Designing an antibody Fv against the S4 domain of Vibrio cholerae RsuA

An arginine on a target loop marked this site, with two of the starting antibody's glutamates paired to it. The target was the S4 RNA-binding domain of ribosomal small subunit pseudouridine synthase A from Vibrio cholerae serotype O1. Every structure and binding outcome here was predicted by a model, and none was measured in an assay.

Target: MRLDKFLCDALGTTRKEATQLLKSGEVTVDDVVQKSGAFKLKETSCVEWQGREITLHGPRYIMMHKP

Starting Fv: VH: EVQLVESGGGLVQPGGSLRLSCATSGFTFSDYWMSWVRQAPGKGLVWIGEVNPKGNRRNYTPSLKDQFTISRDNAKNTLYLQMNSLRAEDTAVYYCTRINERDYGPLSSSFDYWGQGTLVTVSS VL: DIQMTQSPSSLSASVGDRVTITCRASQDVVKNLNWYQQKPGKAPKLLIYYADNLESGVPSRFSGSGSGTDFTFTISSLQPEDIATYYCQQTLYSPYTFGQGTKLEIK

Computed backbone of the complex, before any changes:
Amino acid sequence: MRLDKFLCDALGTTRKEATQLLKSGEVTVDDVVQKSGAFKLKETSCVEWQGREITLHGPRYIMMHKP
Amino acid sequence: EVQLVESGGGLVQPGGSLRLSCATSGFTFSDYWMSWVRQAPGKGLVWIGEVNPKGNRRNYTPSLKDQFTISRDNAKNTLYLQMNSLRAEDTAVYYCTRINERDYGPLSSSFDYWGQGTLVTVSS
Amino acid sequence: DIQMTQSPSSLSASVGDRVTITCRASQDVVKNLNWYQQKPGKAPKLLIYYADNLESGVPSRFSGSGSGTDFTFTISSLQPEDIATYYCQQTLYSPYTFGQGTKLEIK
Repeated sequence: MRLDKFLCDALGTTRKEATQLLKSGEVTVDDVVQKSGAFKLKETSCVEWQGREITLHGPRYIMMHKP
Repeated sequence: EVQLVESGGGLVQPGGSLRLSCATSGFTFSDYWMSWVRQAPGKGLVWIGEVNPKGNRRNYTPSLKDQFTISRDNAKNTLYLQMNSLRAEDTAVYYCTRINERDYGPLSSSFDYWGQGTLVTVSS
Repeated sequence: DIQMTQSPSSLSASVGDRVTITCRASQDVVKNLNWYQQKPGKAPKLLIYYADNLESGVPSRFSGSGSGTDFTFTISSLQPEDIATYYCQQTLYSPYTFGQGTKLEIK
């Protein structure tokens, strides 16, 4: 998976915003700063934004469940 | 019950240094990012920075990073703010706050518990 | 740095009124926006997180909406205890930044 797509999917950002995050130099993959959206992630890659681990699973559902 | 208690505030001369402490209890301190926020009298809130659970990653407001250092001691459940080269514009109430990320994902940070604040006055 | 601009800077309303406060971000922050209440002499209190989620124990008259750059905070029926200053905060991009605050008074 491309790093820019991963950021879009995980954070809900646009491609433009993912590019800005990458340009900031605050995205790391396995503790190495990555600025290229084309960087290919491995299944075991650890992606962090400003020291916070990012995964594709987050709490996005709470509003859909209405009593 | 979650508690955050700041201490170490007081009167200091310009150019001086001061170290603030935040004693915590009622939660697993080592699981949380922690933050300092300040508020000058009659003014708004200004984020100073944060430190990760392990204490090896720190992020700061860029204009403050040369002057302030955030650290933590997980064995003592205590957060610290070292302040150097203090100026009159650094006069503020300094708040310790906990960052909650577990309820809304990795970047959905919110500051869910705040201490009462400690006043730092920088005056000649 | 992302600038957060609140409107209005202050307002006066009567008990029972609907109160609306807006927050505009200088860049897209998705939904990474929180609302805090600060009563005089007290620390801020989290009310709304991730633009529109109510923090546990917060009365249902408080709500939030919006995404991207334009966000709204609403009190559906103003109560006397709602006298406070209200702040928005973005948390997508460090440094985390607060709006300048909106001071709410009762007529």

Numbering is sequential along each chain. Antibody residues are marked heavy or light, and unmarked residues are the target's. At the start, that arginine, R52, formed salt bridges with heavy E50 and heavy E101, hydrogen-bonded to light Y96 and lay against heavy W33. Nearby, heavy L107 rested on L11 and W49, and light Y93 on L21.

Round 1. The edits were heavy R57Q in CDR-H2 and heavy P106W in CDR-H3. The arginine had grazed G51, and the proline R52 and I54. Predicted binding was reduced, and both were dropped. The variant could not be placed reliably, though a bulky tryptophan may have disturbed the loop.

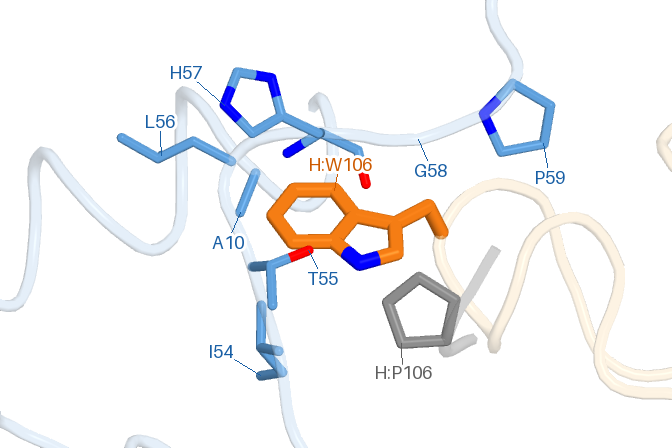
Heavy P106W overlaid on the earlier pose near I54, L56 and P59, with the old side chain gray, the new one orange and target residues blue. Each close-up shows one of several predicted models, with close polar atoms joined by dashes; the text counts only contacts that most of the models share.

Round 2. Light T91R changed a CDR-L3 threonine that had no consistent target contact. Predicted affinity was higher, and the edit was kept. The arginine lay against W49 and hydrogen-bonded to Q50, while the light S94 backbone bonded to E26 and light Y96 met Q50. Its longer reach apparently outweighed having a positive charge near R52.

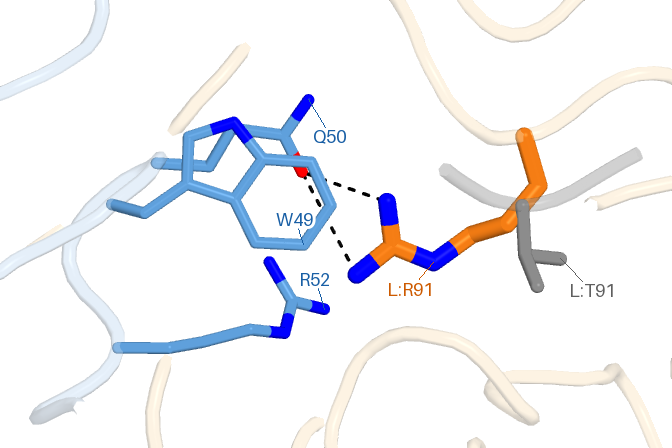
Light T91R with W49, Q50 and R52.

Round 3. Heavy G105A altered a CDR-H3 glycine with no regular contact, and light R91T removed the arginine touching W49 and Q50. The result was a large predicted loss, with no dependable pose. The reversal presumably gave back the earlier gain, and alanine may also have restricted the loop.

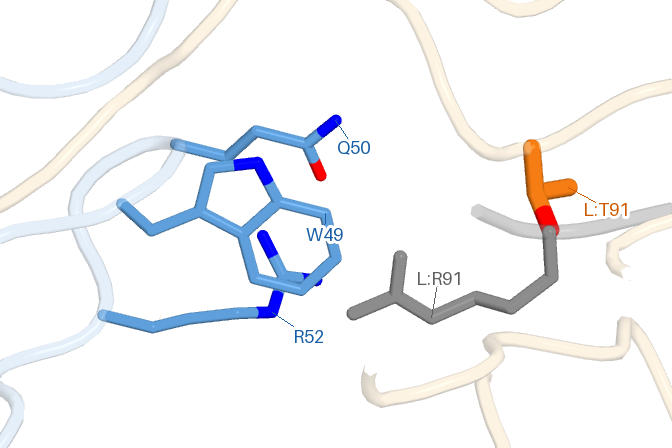
Light R91T with W49, Q50 and R52.

Round 4. Heavy Y104S replaced a CDR-H3 tyrosine that made no lasting contact, and light V30F a CDR-L1 valine resting on E17. The pair was predicted to bind better and became the best design so far. The serine only brushed P59 and R60, but the phenylalanine covered E17, Q20 and L21. That wider coverage of the helix was the likelier cause, though neither edit was tested alone.

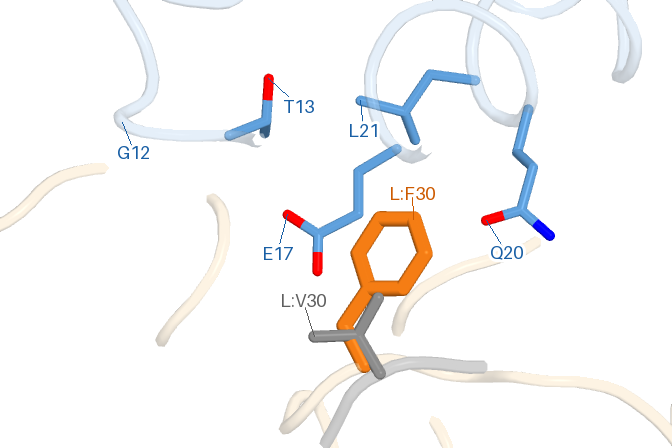
Light V30F with T13, E17, Q20 and L21.

Round 5. Light F30Y added a hydroxyl to the ring covering E17, Q20 and L21, and light Y96P removed a tyrosine that touched and hydrogen-bonded to Q50. The variant scored below the best design so far. The new tyrosine kept only E17, adding a bond to its backbone, and the proline made no stable contact. Light R91 also lost its bond to Q50, so the cost could have come from either patch.

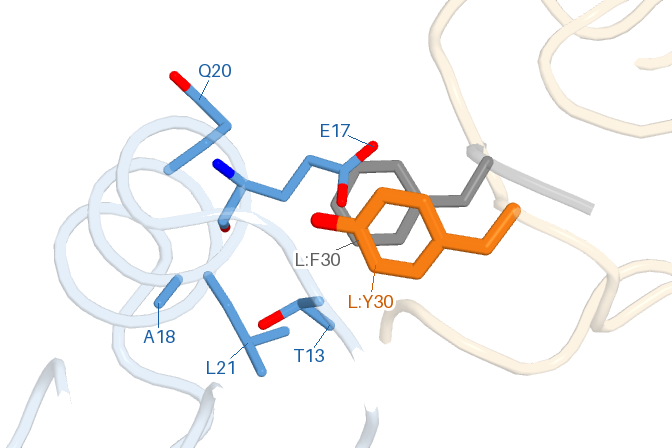
Light F30Y with E17, A18, Q20 and L21.

Round 6. Heavy P106A was paired with light Y96L. The proline had by now settled against L11, W49 and R52, and the tyrosine bonded to Q50. Predicted affinity was far lower. Alanine retained only R52, and leucine lost hold of the target. Giving up hydrophobic contact and a hydrogen bond together probably explained it.

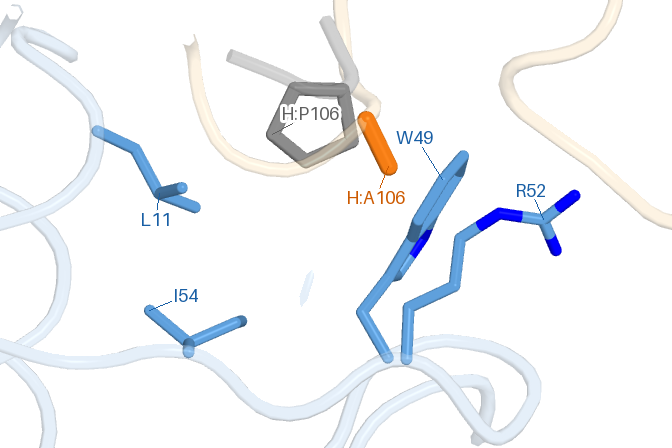
Heavy P106A with L11, W49, R52 and I54.

Round 7. Heavy D103P replaced a CDR-H3 aspartate skimming P59, R60 and Y61, and light S94T a serine whose backbone bonded to E26. This brought a predicted gain, and both edits were carried forward. The proline stayed peripheral. The threonine kept the backbone bond, added another hydrogen bond to E26 and nestled against E26 and Q50, while light Y96 regained its bond to R52. Threonine's extra methyl plausibly improved the fit, although the proline may have contributed.

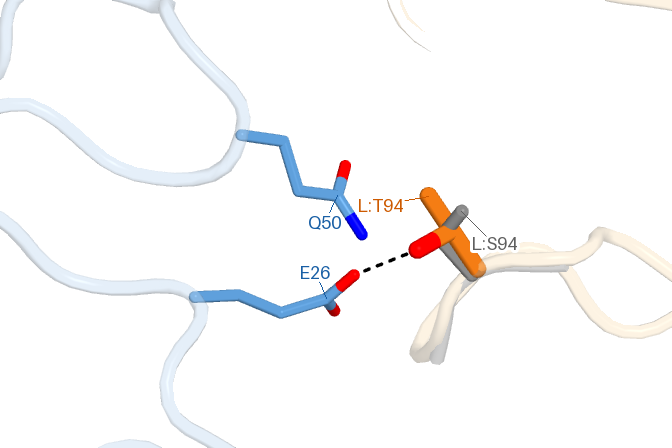
Light S94T with E26 and Q50.

Round 8. Two CDR-H3 residues changed: heavy E101L, at a salt bridge with R52, and heavy L107I, at a contact with L11 and W49. Predicted binding was sharply reduced, and no trustworthy pose emerged. Leucine cannot balance an arginine's charge, and isoleucine's branching may have fitted the hydrophobic patch poorly.

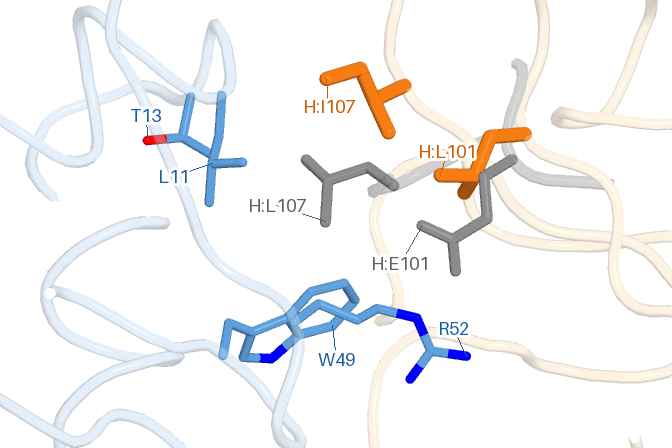
Heavy L107I and heavy E101L overlaid on the earlier pose, with L11, T13, W49 and R52.

Round 9. Heavy W33Q replaced the CDR-H1 ring lying against G51 and R52, and heavy N59F a CDR-H2 asparagine bonded to the Q50 backbone. The variant was predicted to bind much worse. Its placement was uncertain, but glutamine lacks tryptophan's broad face, and a phenylalanine side chain cannot make that hydrogen bond.

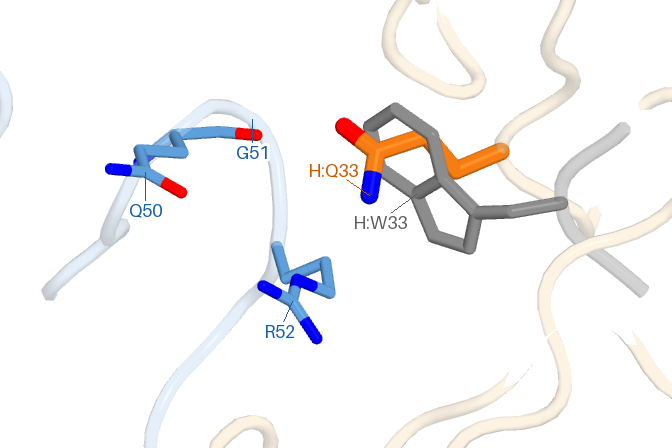
Heavy W33Q with Q50, G51 and R52.

Round 10. Light R91Y and light T94P changed the arginine bonded to Q50 and the threonine bonded twice to E26. A large predicted loss followed, with no reliable model of the complex. Proline has neither a backbone NH nor a hydroxyl to offer E26, a plausible cause, though the tyrosine's share was unknown.

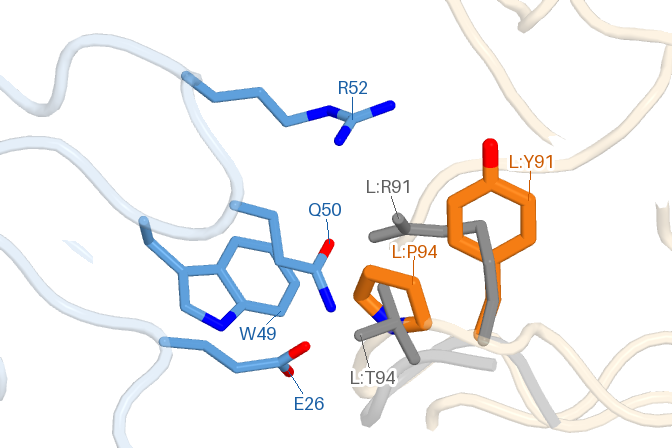
Light T94P and light R91Y overlaid on the earlier pose, with E26, W49, Q50 and R52.

Round 11. Light F30I replaced the ring spanning E17, Q20 and L21, and light Y93W enlarged a CDR-L3 residue then resting on S24. The pair scored far below the best design so far. Isoleucine reached only E17, as valine had, while tryptophan spread over Q20, L21 and S24. Covering those residues from another position apparently did not substitute for the phenylalanine.

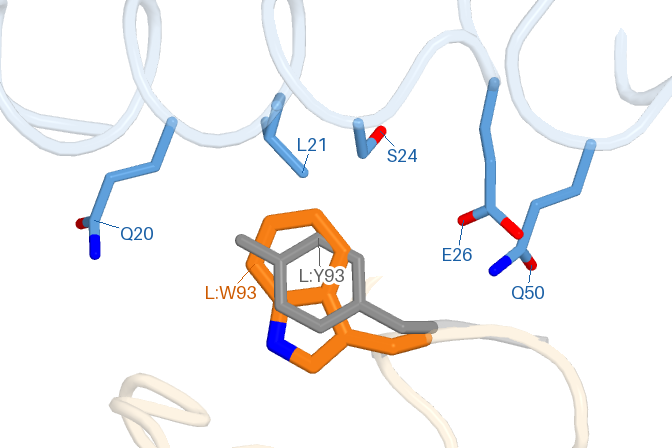
Light Y93W with Q20, L21, S24 and E26.

Round 12. Heavy I99L changed a CDR-H3 residue at the fringe of R52, and light L92V shortened one that touched L21 and bonded through its backbone to Q50. Predicted binding was essentially unchanged, and neither was kept. The new leucine still grazed R52. Valine lost L21 but preserved the backbone bond, suggesting that the L21 contact contributed little here.

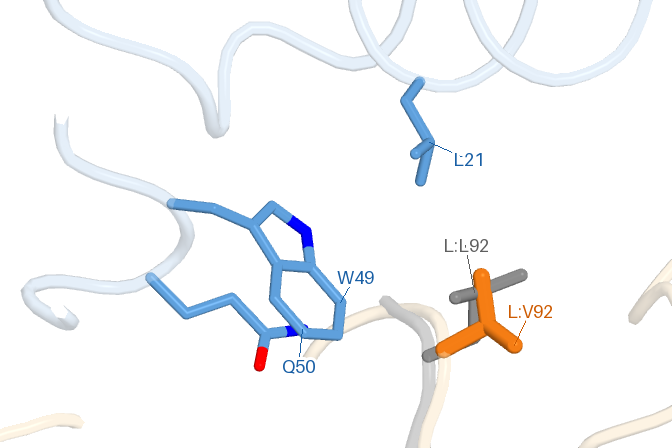
Light L92V with L21, W49 and Q50.

Round 13. Light D28E lengthened a CDR-L1 aspartate just brushing Q20, and light T94R replaced the threonine engaging E26 and Q50. Predicted affinity was much lower. The glutamate touched Q20 but came close to E17, and the arginine left E26 for Q50, ending up near R52. Heavy N59 lost its bond to Q50, and light Y96 its bond to R52. Two like-charge encounters and the broken bonds probably all counted.

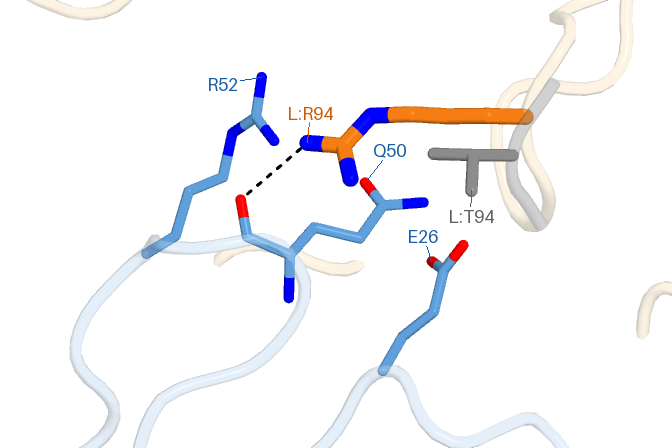
Light T94R with E26, Q50 and R52.

Round 14. Light F30Y, at the contact with E17, Q20 and L21, was combined with light Y96L, at the tyrosine bonded to Q50 and R52. The combination was predicted to bind far worse. Light Y30 again held only E17, light L96 made no consistent contact, and heavy P106 slipped off L11. Both edits had appeared in earlier predicted losses, but never alone, so their costs could not be separated.

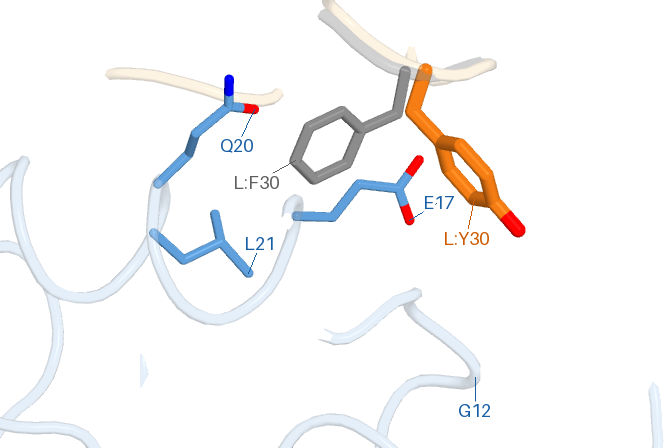
Light F30Y with G12, E17, Q20 and L21.

Round 15. Heavy R57G removed an arginine that now touched G51 and formed salt bridges with D31 and E48. Light N32M changed a CDR-L1 residue grazing W49. The variant scored about level with the best design so far and was set aside. Neither new residue held the target. The contacts did not explain this tolerance, though exposed salt bridges often contribute little.

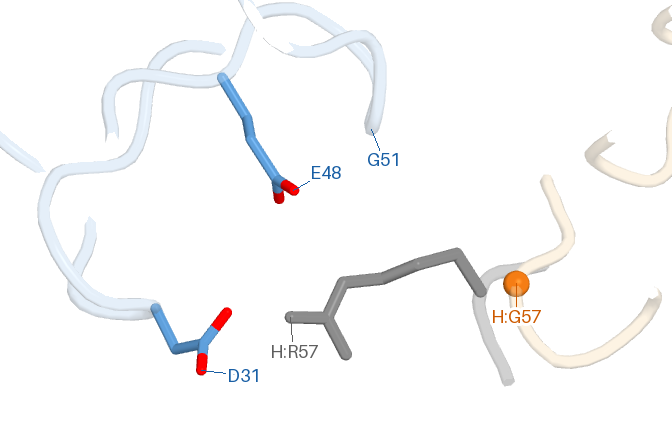
Heavy R57G with D31, E48 and G51.

Round 16. Heavy P103R replaced the proline at the edge of P59 and R60. Predicted affinity stayed about the same, and the proline remained. The arginine found no steady partner. This position seemed tolerant, which pointed toward light S94T as the source of round 7's gain.

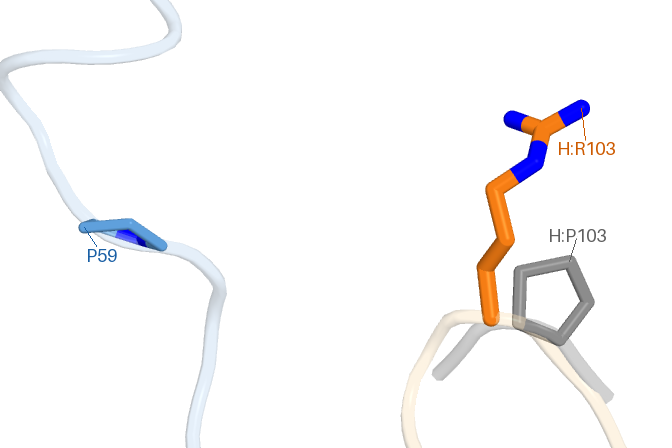
Heavy P103R with P59.

Round 17. Heavy P106G removed the ring against L11 and W49, and light L92W enlarged the leucine touching L21 and backbone-bonded to Q50. The outcome was a predicted loss. Glycine only skimmed W49. Tryptophan kept the backbone bond and reached E17 and L21, but light F30 lost L21. A looser heavy loop or crowding at the helix may have outweighed a new salt bridge between light D28 and K16.

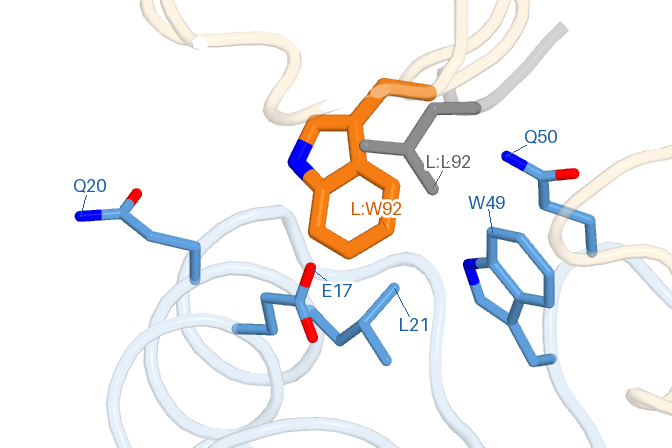
Light L92W with E17, Q20, L21, W49 and Q50.

Round 18. Heavy E50Q neutralized a CDR-H2 glutamate paired with R52, and heavy S104P replaced a serine brushing R60. Predicted binding hardly changed, and neither edit was adopted. The salt bridge disappeared, along with hydrogen bonds from heavy N59, light R91 and light Y96. The new proline made no regular contact, while heavy P106 gained I54. The contacts did not explain why so much could go so cheaply.

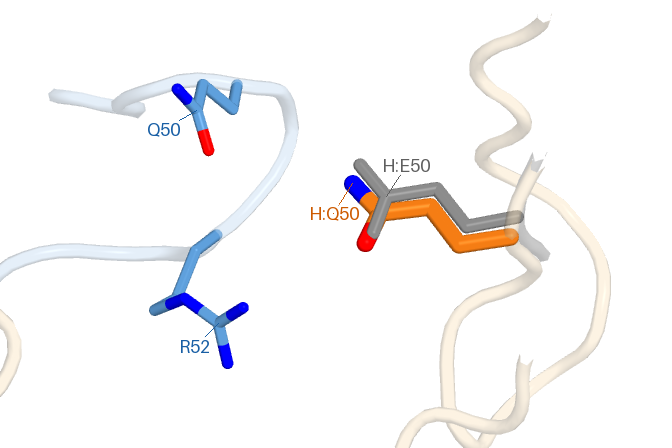
Heavy E50Q with the target's Q50 and R52.

The overall best was the round 7 design, carrying heavy D103P and Y104S with light V30F, T91R and S94T. It was predicted to bind far better than the start, and its modelled interface was moderately confident.

Final Fv: VH: EVQLVESGGGLVQPGGSLRLSCATSGFTFSDYWMSWVRQAPGKGLVWIGEVNPKGNRRNYTPSLKDQFTISRDNAKNTLYLQMNSLRAEDTAVYYCTRINERPSGPLSSSFDYWGQGTLVTVSS VL: DIQMTQSPSSLSASVGDRVTITCRASQDVFKNLNWYQQKPGKAPKLLIYYADNLESGVPSRFSGSGSGTDFTFTISSLQPEDIATYYCQQRLYTPYTFGQGTKLEIK

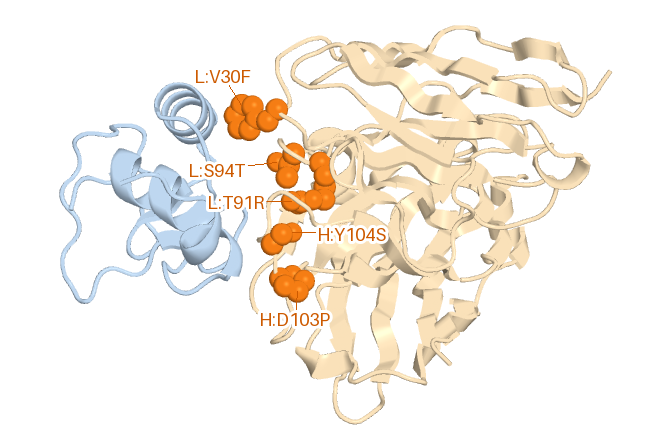
The final complex, with the target pale blue, the binder pale orange and side chains that differ from the start as orange spheres.

For this target, the predictions favored a polar grip on the loop from Q50 to R52, with hydrophobic contacts alongside. The clearest single preference was arginine at light 91, reaching Q50. Evidence from paired edits also favored tyrosine at light 96 for Q50 and R52, threonine at light 94 for E26, and asparagine at heavy 59 for the Q50 backbone. Around R52, it supported tryptophan at heavy 33 and an acid at heavy 101. Proline at heavy 106 and leucine at heavy 107 suited L11 and W49, and phenylalanine at light 30 suited the helix face of E17, Q20 and L21.

The predictions argued against replacing those rings, putting proline or arginine at light 94, or extending an acid toward E17. Like charge was not always prohibitive, as light R91 showed. Nor did every salt bridge appear necessary: heavy 50 and 57, like the peripheral heavy 103, tolerated the changes tried.